User: How can a small protein grip a surface that mixes exposed hydrophobic side chains with charges of both signs? That is the problem posed by this site on peptide chain release factor N(5)-glutamine methyltransferase.

Target: MTREQAIVQLRAAGCVFAEDEADVLAGAAAGPAALSELVGRRCAGEPLEQVVGYADFCGVRVRLRPGVFVPRVRSELLVRVAVAEAGSRPDPLVVDLCCGSGALGLAVRHRLPGVPLHAADLDPVAVACARDNLGGDVHQGDLFDALPGELRGRITVLLANVPYVATRHLPFLPAEARDHEPASALDGGEDGLAVLRAVLAGARTWLAPGGLVLSEITEAQVGAAVAAVDENGLTPAVSTDDDLDARVITARR

Starting minibinder: SRRRREKRKLVYELFKEWKKEFGLDDEEKELIKRAFDDHSANLFKAKEVLKRILIHKAKEDSDDEEDKSEEIEEAYADLSDFDEFLEILR

Computed backbone of the complex, before any changes:
């Protein structure tokens, strides 16, 4: 398969940036036969990043195992807010809860070399992927249950990019998400905030004084997310980035 | 890049027109937009989400109608601007 043949097939499969994808696939392929196989997987609906085994995210290359949630570009706002907060503190401790591939933690550590960082995820495939990227201090378990107890009261920045798709919306997602990303990375309950509420309920126990929880939300979720933060005795704020089309709820102890 | 941002803006204008044409709410438009953005800017993923939403809405309006899917498939196929739009993006 040639580059031009790949472009034609990718565009016929609906890829708006077919030239860019063809170049990424060609760079990962060890010749024309390998390129044909990768293009076939991509056109069959597998995410580009899973086909090539990496995602470029927030200035770092994130290794990506099959079936692991692909980091979204809009989540760069989470990294930016986390880096600003942790970089301003004398004794930062960063936790990436529901870490997926560890993309957020990897990006924070890139900006703040040597920052103490732990990551956790319920999905053992995600944990394995996060260890590929982060090395140690990656834990398997349900939210705070995964963390060493010694972190209690010490977390200065808690990244919680939790599942936020409302359950009623899951059937509308494209097959690419439903077939190739875990449901546990997508489903946020009735209003999409069930996992965020669980994080907020434990946050005061785990946060250091003045510590901050960060989570991505949708525009429709802003009101309910602010209320959930307030109900848990934390101080809510919303950061936005119009270029990324991103919204982050912050909750300060 | 500049070229990628301009293409993305054109696609987002298409989604605004879909919202008007099909009477979608803001959450439904957001689902469509995210299907495009989250899946390597793939318009067929956005179109797939639109189709699923429209089939769902048709079922809510008709308790016993088994064949509303065919009317939706025809309306979906009549997105003639879609093929024209793809040519503009080339």
């Amino acid at each position: 398969m040639t580059r031009e043949q790949a472009i034609v097939q990718l565009r016929a499969a609906g890829c708006v940036f077919a030239e860019d994808e063809a170049d990424v696939l060609a760079g990962a392929a060890a010749g024309p036969a390998a390129l044909s196989e990768l293009v076939g997987r991509r056109c069959a609906g597998e995410p580009l990043e899973q086909v090539v085994g990496y995602a470029d995210f927030c200035g770092v290359r994130v290794r990506l195992r099959p079936g692991v949630f692909v980091p979204r570009v809009r989540s760069e706002l989470l990294v930016r807010v986390a880096v600003a907060e942790a970089g301003s503190r004398p004794d930062p401790l960063v936790v990436d809860l529901c870490c997926g591939s560890g993309a957020l933690g990897l990006a924070v550590r890139h900006r703040l070399p040597g920052v103490p960082l732990h990551a956790a995820d319920l999905d053992p495939v995600a944990v394995a992927c996060a260890r590929d990227n982060l090395g140690g201090d990656v834990h398997q378990g349900d939210l705070f249950d995964a963390l060493p107890g010694e972190l209690r009261g010490r977390i200065t920045v808690l990244l919680a990019n939790v599942p936020y798709v409302a359950t009623r919306h899951l059937p509308f997602l494209p097959a690419e998400a439903r077939d190739h990303e875990p449901a546990s990375a997508l489903d946020g309950g009735e209003d999409g905030l069930a996992v965020l509420r669980a994080v907020l309920a434990g946050a005061r126990t785990w946060l250091a004084p003045g510590g901050l929880v960060l989570s991505e939300i949708t525009e429709a979720q802003v009101g309910a997310a602010v209320a959930a933060v307030d109900e848990n005795g934390l101080t809510p704020a919303v950061s936005t980035d119009d270029d990324l089309d991103a919204r982050v709820i912050t909750a300060r102890r | 890049s500049r070229r990628r941002r301009e293409k993305r803006k054109l696609v987002y204008e298409l989604f605004k027109e879909w919202k008007k044409e099909f009477g979608l709410d803001d959450e439904e438009k957001e689902l469509i937009k995210r299907a495009f953005d989250d899946h390597s800017a793939n318009l067929f993923k956005a179109k797939e989400v639109l189709k699923r939403i429209l089939i769902h809405k048709a079922k809510e309006d008709s308790d016993d109608e088994e064949d509303k899917s065919e009317e939706i498939e025809e309306a979906y196929a009549d997105l003639s601007d879609f093929d024209e739009f793809l040519e503009i993006l080339r």

Advisor: It has to cover the greasy patches while accommodating the charges around them. Every structure and outcome here is a prediction, with no measured affinity behind it. Replacements are always in the binder, and the partners named for them belong to the target.

User: The first candidate has arginine in place of Lys7, which lies against target Phe17 near Arg11, and isoleucine in place of Leu89, which touches Val16. How does it fare?

Advisor: It scores level with the starting design, which remains the running best. Arg7 adds a hydrogen bond to the Val16 backbone while Ile89 loses steady contact, so the effects may cancel.

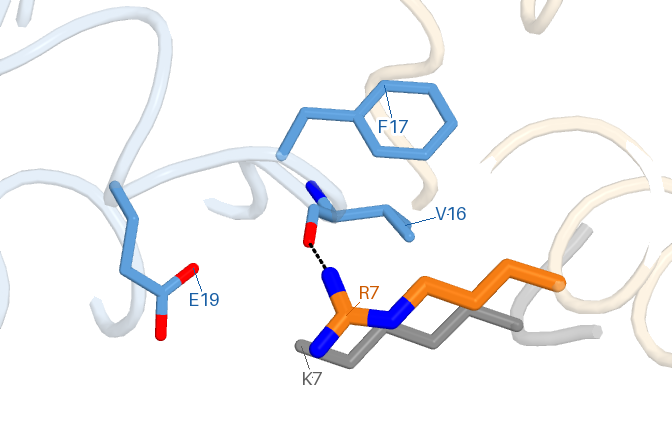
Arginine in place of Lys7 near target Val16, Phe17 and Glu19, with the old side chain gray, the new one orange and target residues blue. In every panel, a dashed line is a polar contact in that particular model; only those that persist from model to model count as bonds in the text.

User: In helix 2, Lys33 pairs with target Asp245, and Arg34 meets Arg74, Tyr164 and Thr218. What about arginine in place of Lys33 and histidine in place of Arg34?

Advisor: The score is essentially unchanged. Arg33 preserves the salt bridge, and His34 touches only Arg74. Reduced repulsion perhaps offsets the lost contacts.

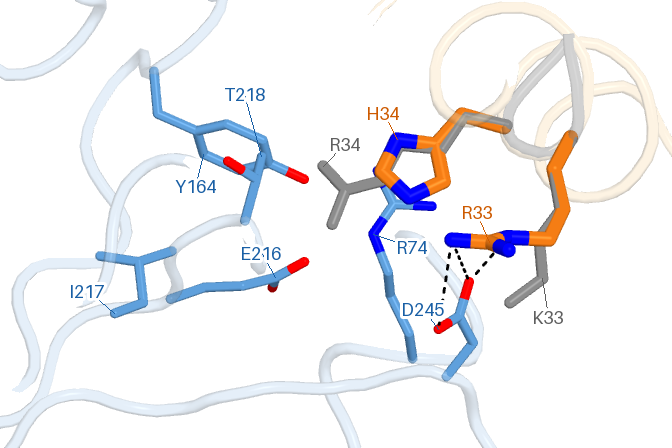
Arginine in place of Lys33 and histidine in place of Arg34, near target Arg74, Tyr164 and Asp245.

User: In helix 3, Phe44 rests on target Ala13 and Gly14, while Arg52 contacts Phe172 and the Pro171 backbone. What of tryptophan in place of Phe44 and tyrosine in place of Arg52?

Advisor: Another tie. Trp44 gains backbone hydrogen bonds to Ala12 and Ala13, while Tyr52 keeps Phe172 but loses the Pro171 bond, plausibly an even trade.

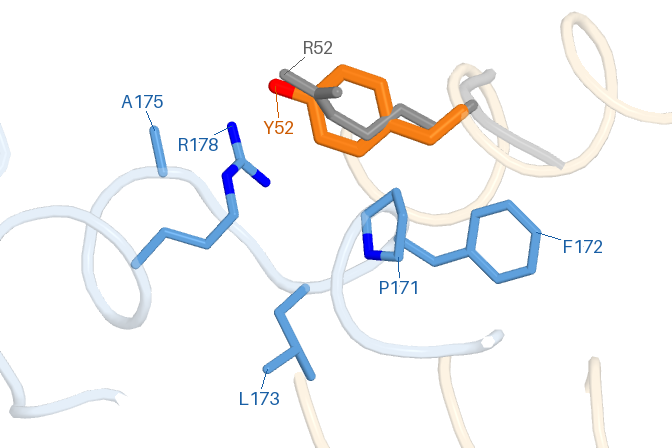
Tyrosine in place of Arg52, near target Pro171, Phe172 and Arg178.

User: And tyrosine in place of Arg4, which touches target Phe17 and pairs with Asp20, plus glycine in place of Arg34, the neighbor of Arg74 and Tyr164?

Advisor: That scores below the running best. The complex is too uncertain to read contacts from. Glycine may loosen helix 2, but either replacement could be responsible.

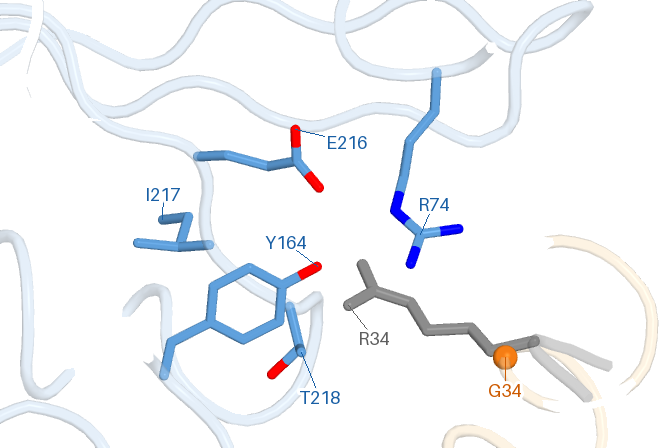
Glycine in place of Arg34, near target Arg74, Tyr164 and Thr218.

User: Asp38 forms salt bridges with target Arg72 and Arg74, and Ala41, in a loop, touches Phe17 and bonds to the Val16 backbone. What happens with asparagine in place of Asp38 and glycine in place of Ala41?

Advisor: This candidate scores above the running best and takes over. Asn38 hydrogen-bonds to both arginines, Gly41 keeps the backbone bond, and binder Phe36 now reaches Phe17. Glycine may let the loop settle closer, though the two effects cannot be separated.

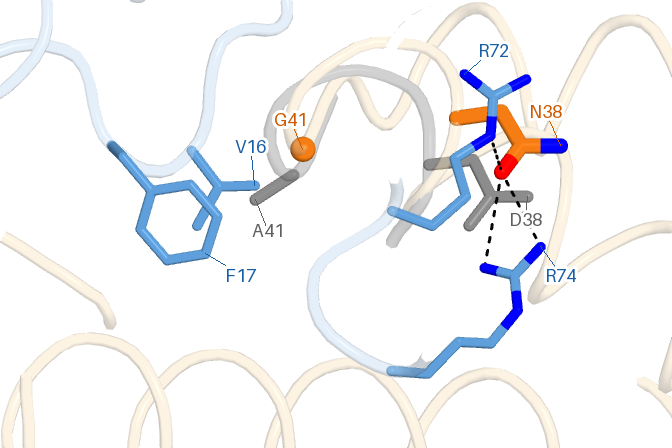
Asparagine in place of Asp38 and glycine in place of Ala41, near target Val16, Phe17, Arg72 and Arg74.

User: Arg34 now sits by target Arg74 and pairs with Glu216, while His39 touches Arg42, Pro174, Glu176 and Ala177. What about phenylalanine in place of Arg34 and asparagine in place of His39?

Advisor: The pair scores above the running best, and both carry forward. Phe34 nestles among Tyr164, Val165, Leu173 and Leu186, and Asn39 hydrogen-bonds to Arg42 and the Gly45 backbone. Trading a charge for hydrophobic cover probably helps, as might the new bonds.

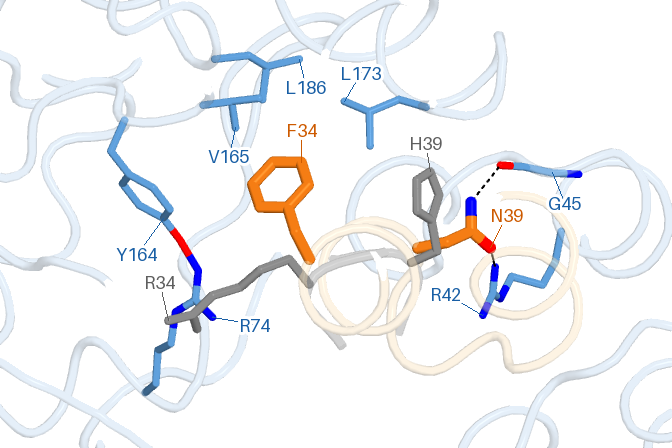
Phenylalanine in place of Arg34 and asparagine in place of His39, near target Arg42, Gly45, Tyr164 and Leu173.

User: Next is alanine in place of Glu27, which pairs with target Arg168 and touches His169 and Ala220, with proline in place of Leu79, which has no steady partner.

Advisor: It scores about even. Ala27 only grazes His169 and Ala220, and Pro79 makes no lasting contact. The salt bridge seems dispensable, perhaps because water competes for it.

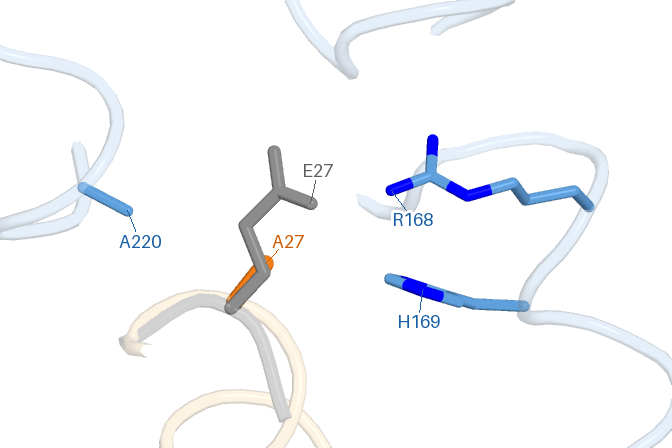
Alanine in place of Glu27, near target Arg168, His169 and Ala220.

User: How about threonine in place of Val49, which lies on target Phe172 and Pro174, and tyrosine in place of Phe82, outside the interface?

Advisor: Neither above nor below. Thr49 trades Pro174 for a hydrogen bond to the Phe172 backbone, and Tyr82 stays uninvolved. Threonine's valine-like shape probably eases the swap.

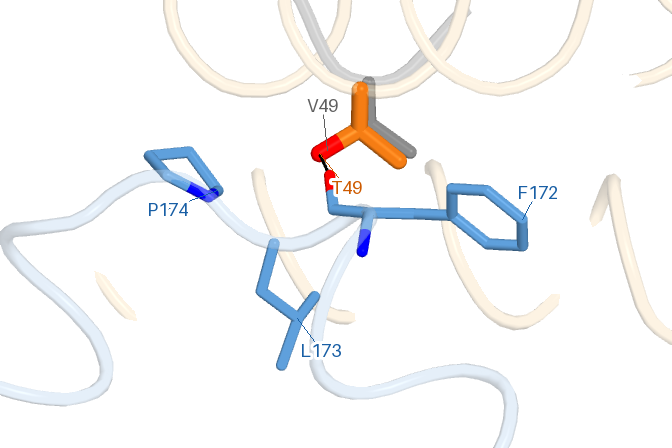
Threonine in place of Val49, near target Phe172, Leu173 and Pro174.

User: What follows from phenylalanine in place of Tyr12, which touches target Asp245, and arginine in place of Phe34, in the Tyr164 and Leu173 patch?

Advisor: A score below the running best. Phe12 still touches Asp245, but Arg34 gives up Val165, Leu173 and Leu186 and brings positive charge beside Arg74. That makes position 34 the likelier cause.

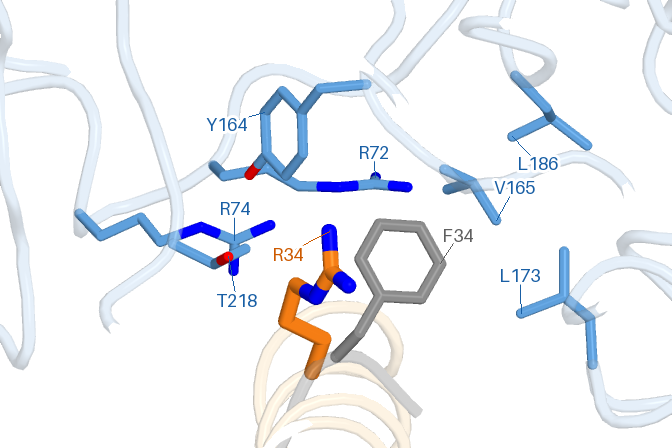
Arginine in place of Phe34, near target Arg74, Tyr164, Val165, Leu173 and Leu186.

User: And valine in place of Phe34 in that same patch, with aspartate in place of Glu30, which touches target Thr218 near Asp245?

Advisor: They score on a par with the running best. Val34 merely brushes Tyr164 and Leu173, while Asp30 adds a bond to the Glu219 backbone. Either that bond compensates, or an uncharged side chain matters more at 34 than filling the patch.

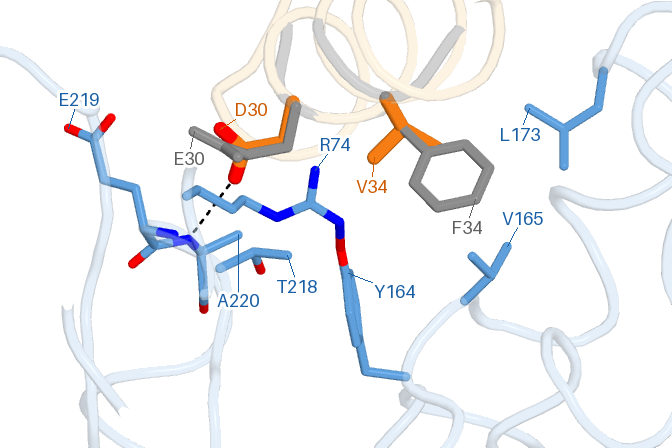
Valine in place of Phe34 and aspartate in place of Glu30, near target Tyr164, Leu173, Thr218 and Glu219.

User: Lys33 pairs with target Asp245 close to Arg74, and Leu89 touches Val16. What about alanine in place of Lys33 and tyrosine in place of Leu89?

Advisor: The score holds steady. Ala33 scarcely reaches Arg74, and Tyr89 has no stable partner. Relief from Arg74's charge may balance the lost salt bridge.

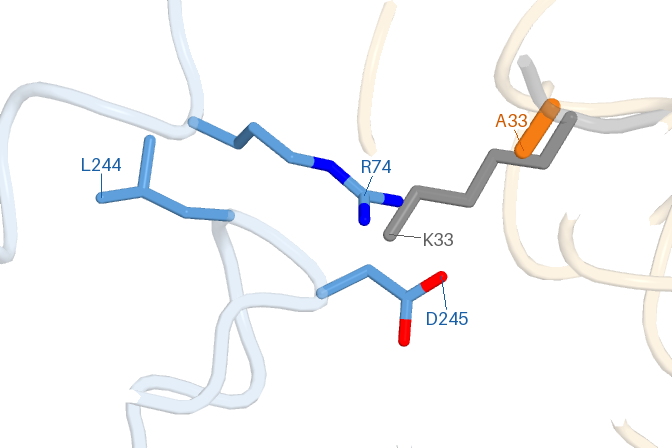
Alanine in place of Lys33, near target Arg74, Leu244 and Asp245.

User: Consider tryptophan in place of Arg8, which rests on target Phe17 and Val73, and methionine in place of Glu48, on Pro174 near Glu176.

Advisor: That candidate scores far below the running best. Both new side chains keep the old packing partners, but in helix 1, Arg4 loses Phe17, Lys7 loses Glu19 and Val11 loses Val16. The bulky tryptophan may displace the helix, though methionine could contribute.

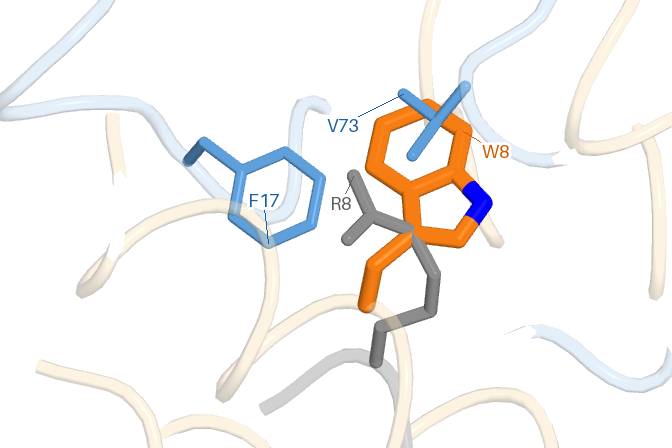
Tryptophan in place of Arg8, near target Phe17 and Val73.

User: What about valine in place of Leu31, which touches target His169, Phe172 and Leu173, and valine in place of Leu54, which has no steady partner?

Advisor: Together they score above the running best and succeed it. Val31 retains only His169, and Val54 stays off the interface, so the contacts do not explain the gain.

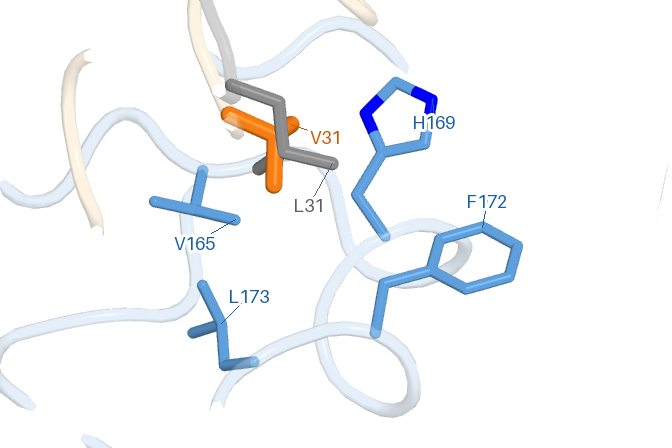
Valine in place of Leu31, near target His169, Phe172 and Leu173.

User: And tyrosine in place of Lys33, the partner of target Asp245, with isoleucine in place of His56, which lies on Phe172?

Advisor: Below the running best is where this one scores. Tyr33 lies against Arg74 and Asp245 without a salt bridge, and Ile56 keeps Phe172, but binder Phe34 loses Tyr164 and Glu48 loses Pro174. Since alanine is tolerated at 33, crowding or the change at 56 is likelier than lost charge.

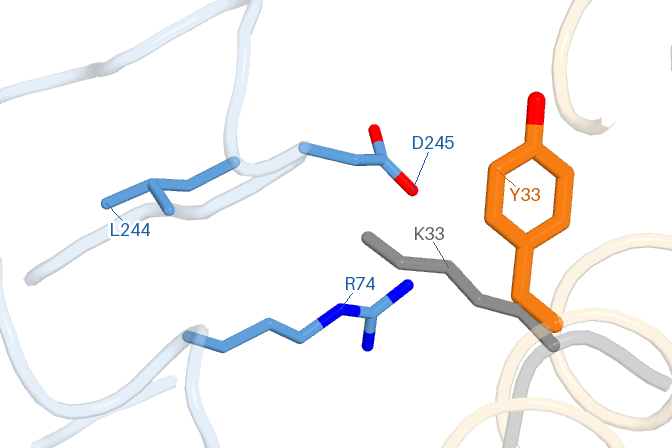
Tyrosine in place of Lys33, near target Arg74, Leu244 and Asp245.

User: What about proline in place of Arg4, which meets target Phe17 and Asp20, and aspartate in place of Ser80, outside the interface?

Advisor: It scores much the same. Pro4 keeps Phe17 without the salt bridge, and Asp80 finds no partner. Proline is probably tolerable so near the start of a helix.

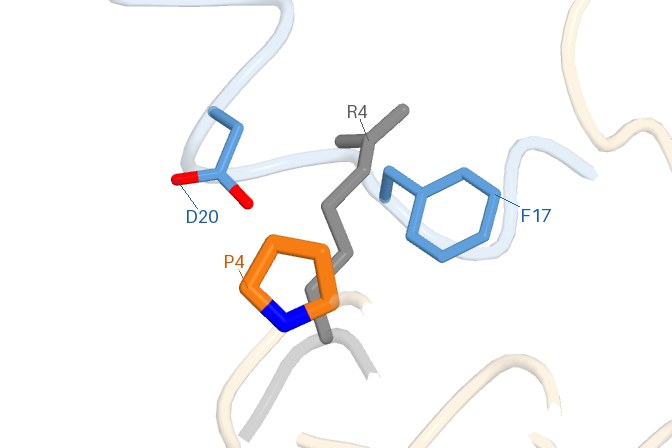
Proline in place of Arg4, near target Phe17 and Asp20.

User: Which design is best overall?

Advisor: The one carrying Val31, Phe34, Asn38, Asn39, Gly41 and Val54. It scores far above the start, with a confidently predicted interface.

Final design: SRRRREKRKLVYELFKEWKKEFGLDDEEKEVIKFAFDNNSGNLFKAKEVLKRIVIHKAKEDSDDEEDKSEEIEEAYADLSDFDEFLEILR

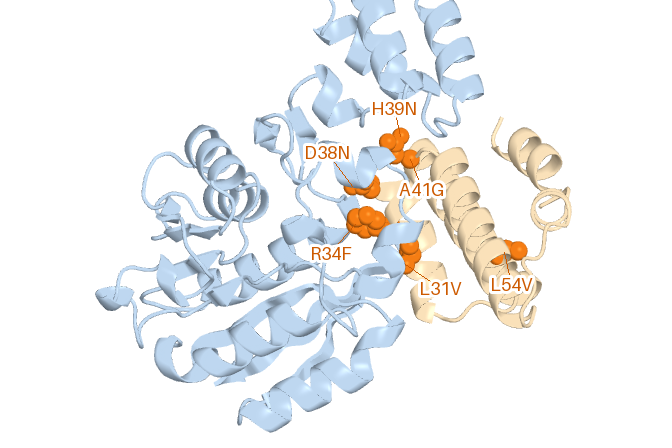
The whole final complex, with the target pale blue, the binder pale orange and side chains that differ from the start as orange spheres.

User: So what does this target want from a binder?

Advisor: The predictions favor covering its hydrophobic patches. Binder helix 1 and Phe36 cover target Val16 and Phe17, while Val49, Arg52, Ile53 and His56 surround target Phe172. Position 34 suits a hydrophobic side chain facing Tyr164 and Leu173, and valine appears adequate at 31.

Between helices 2 and 3, they favor neutral hydrogen bonders at 38 and 39, facing target Arg72 and Arg42, and glycine at 41, whose backbone, with that of Leu43, bonds to target Val16 and Gly14. The salt bridges from 4, 27 and 33 each look expendable.

They disfavor arginine or glycine at 34 and large aromatics at 8 or 33. Because replacements come in pairs, each of these single-position preferences remains an inference.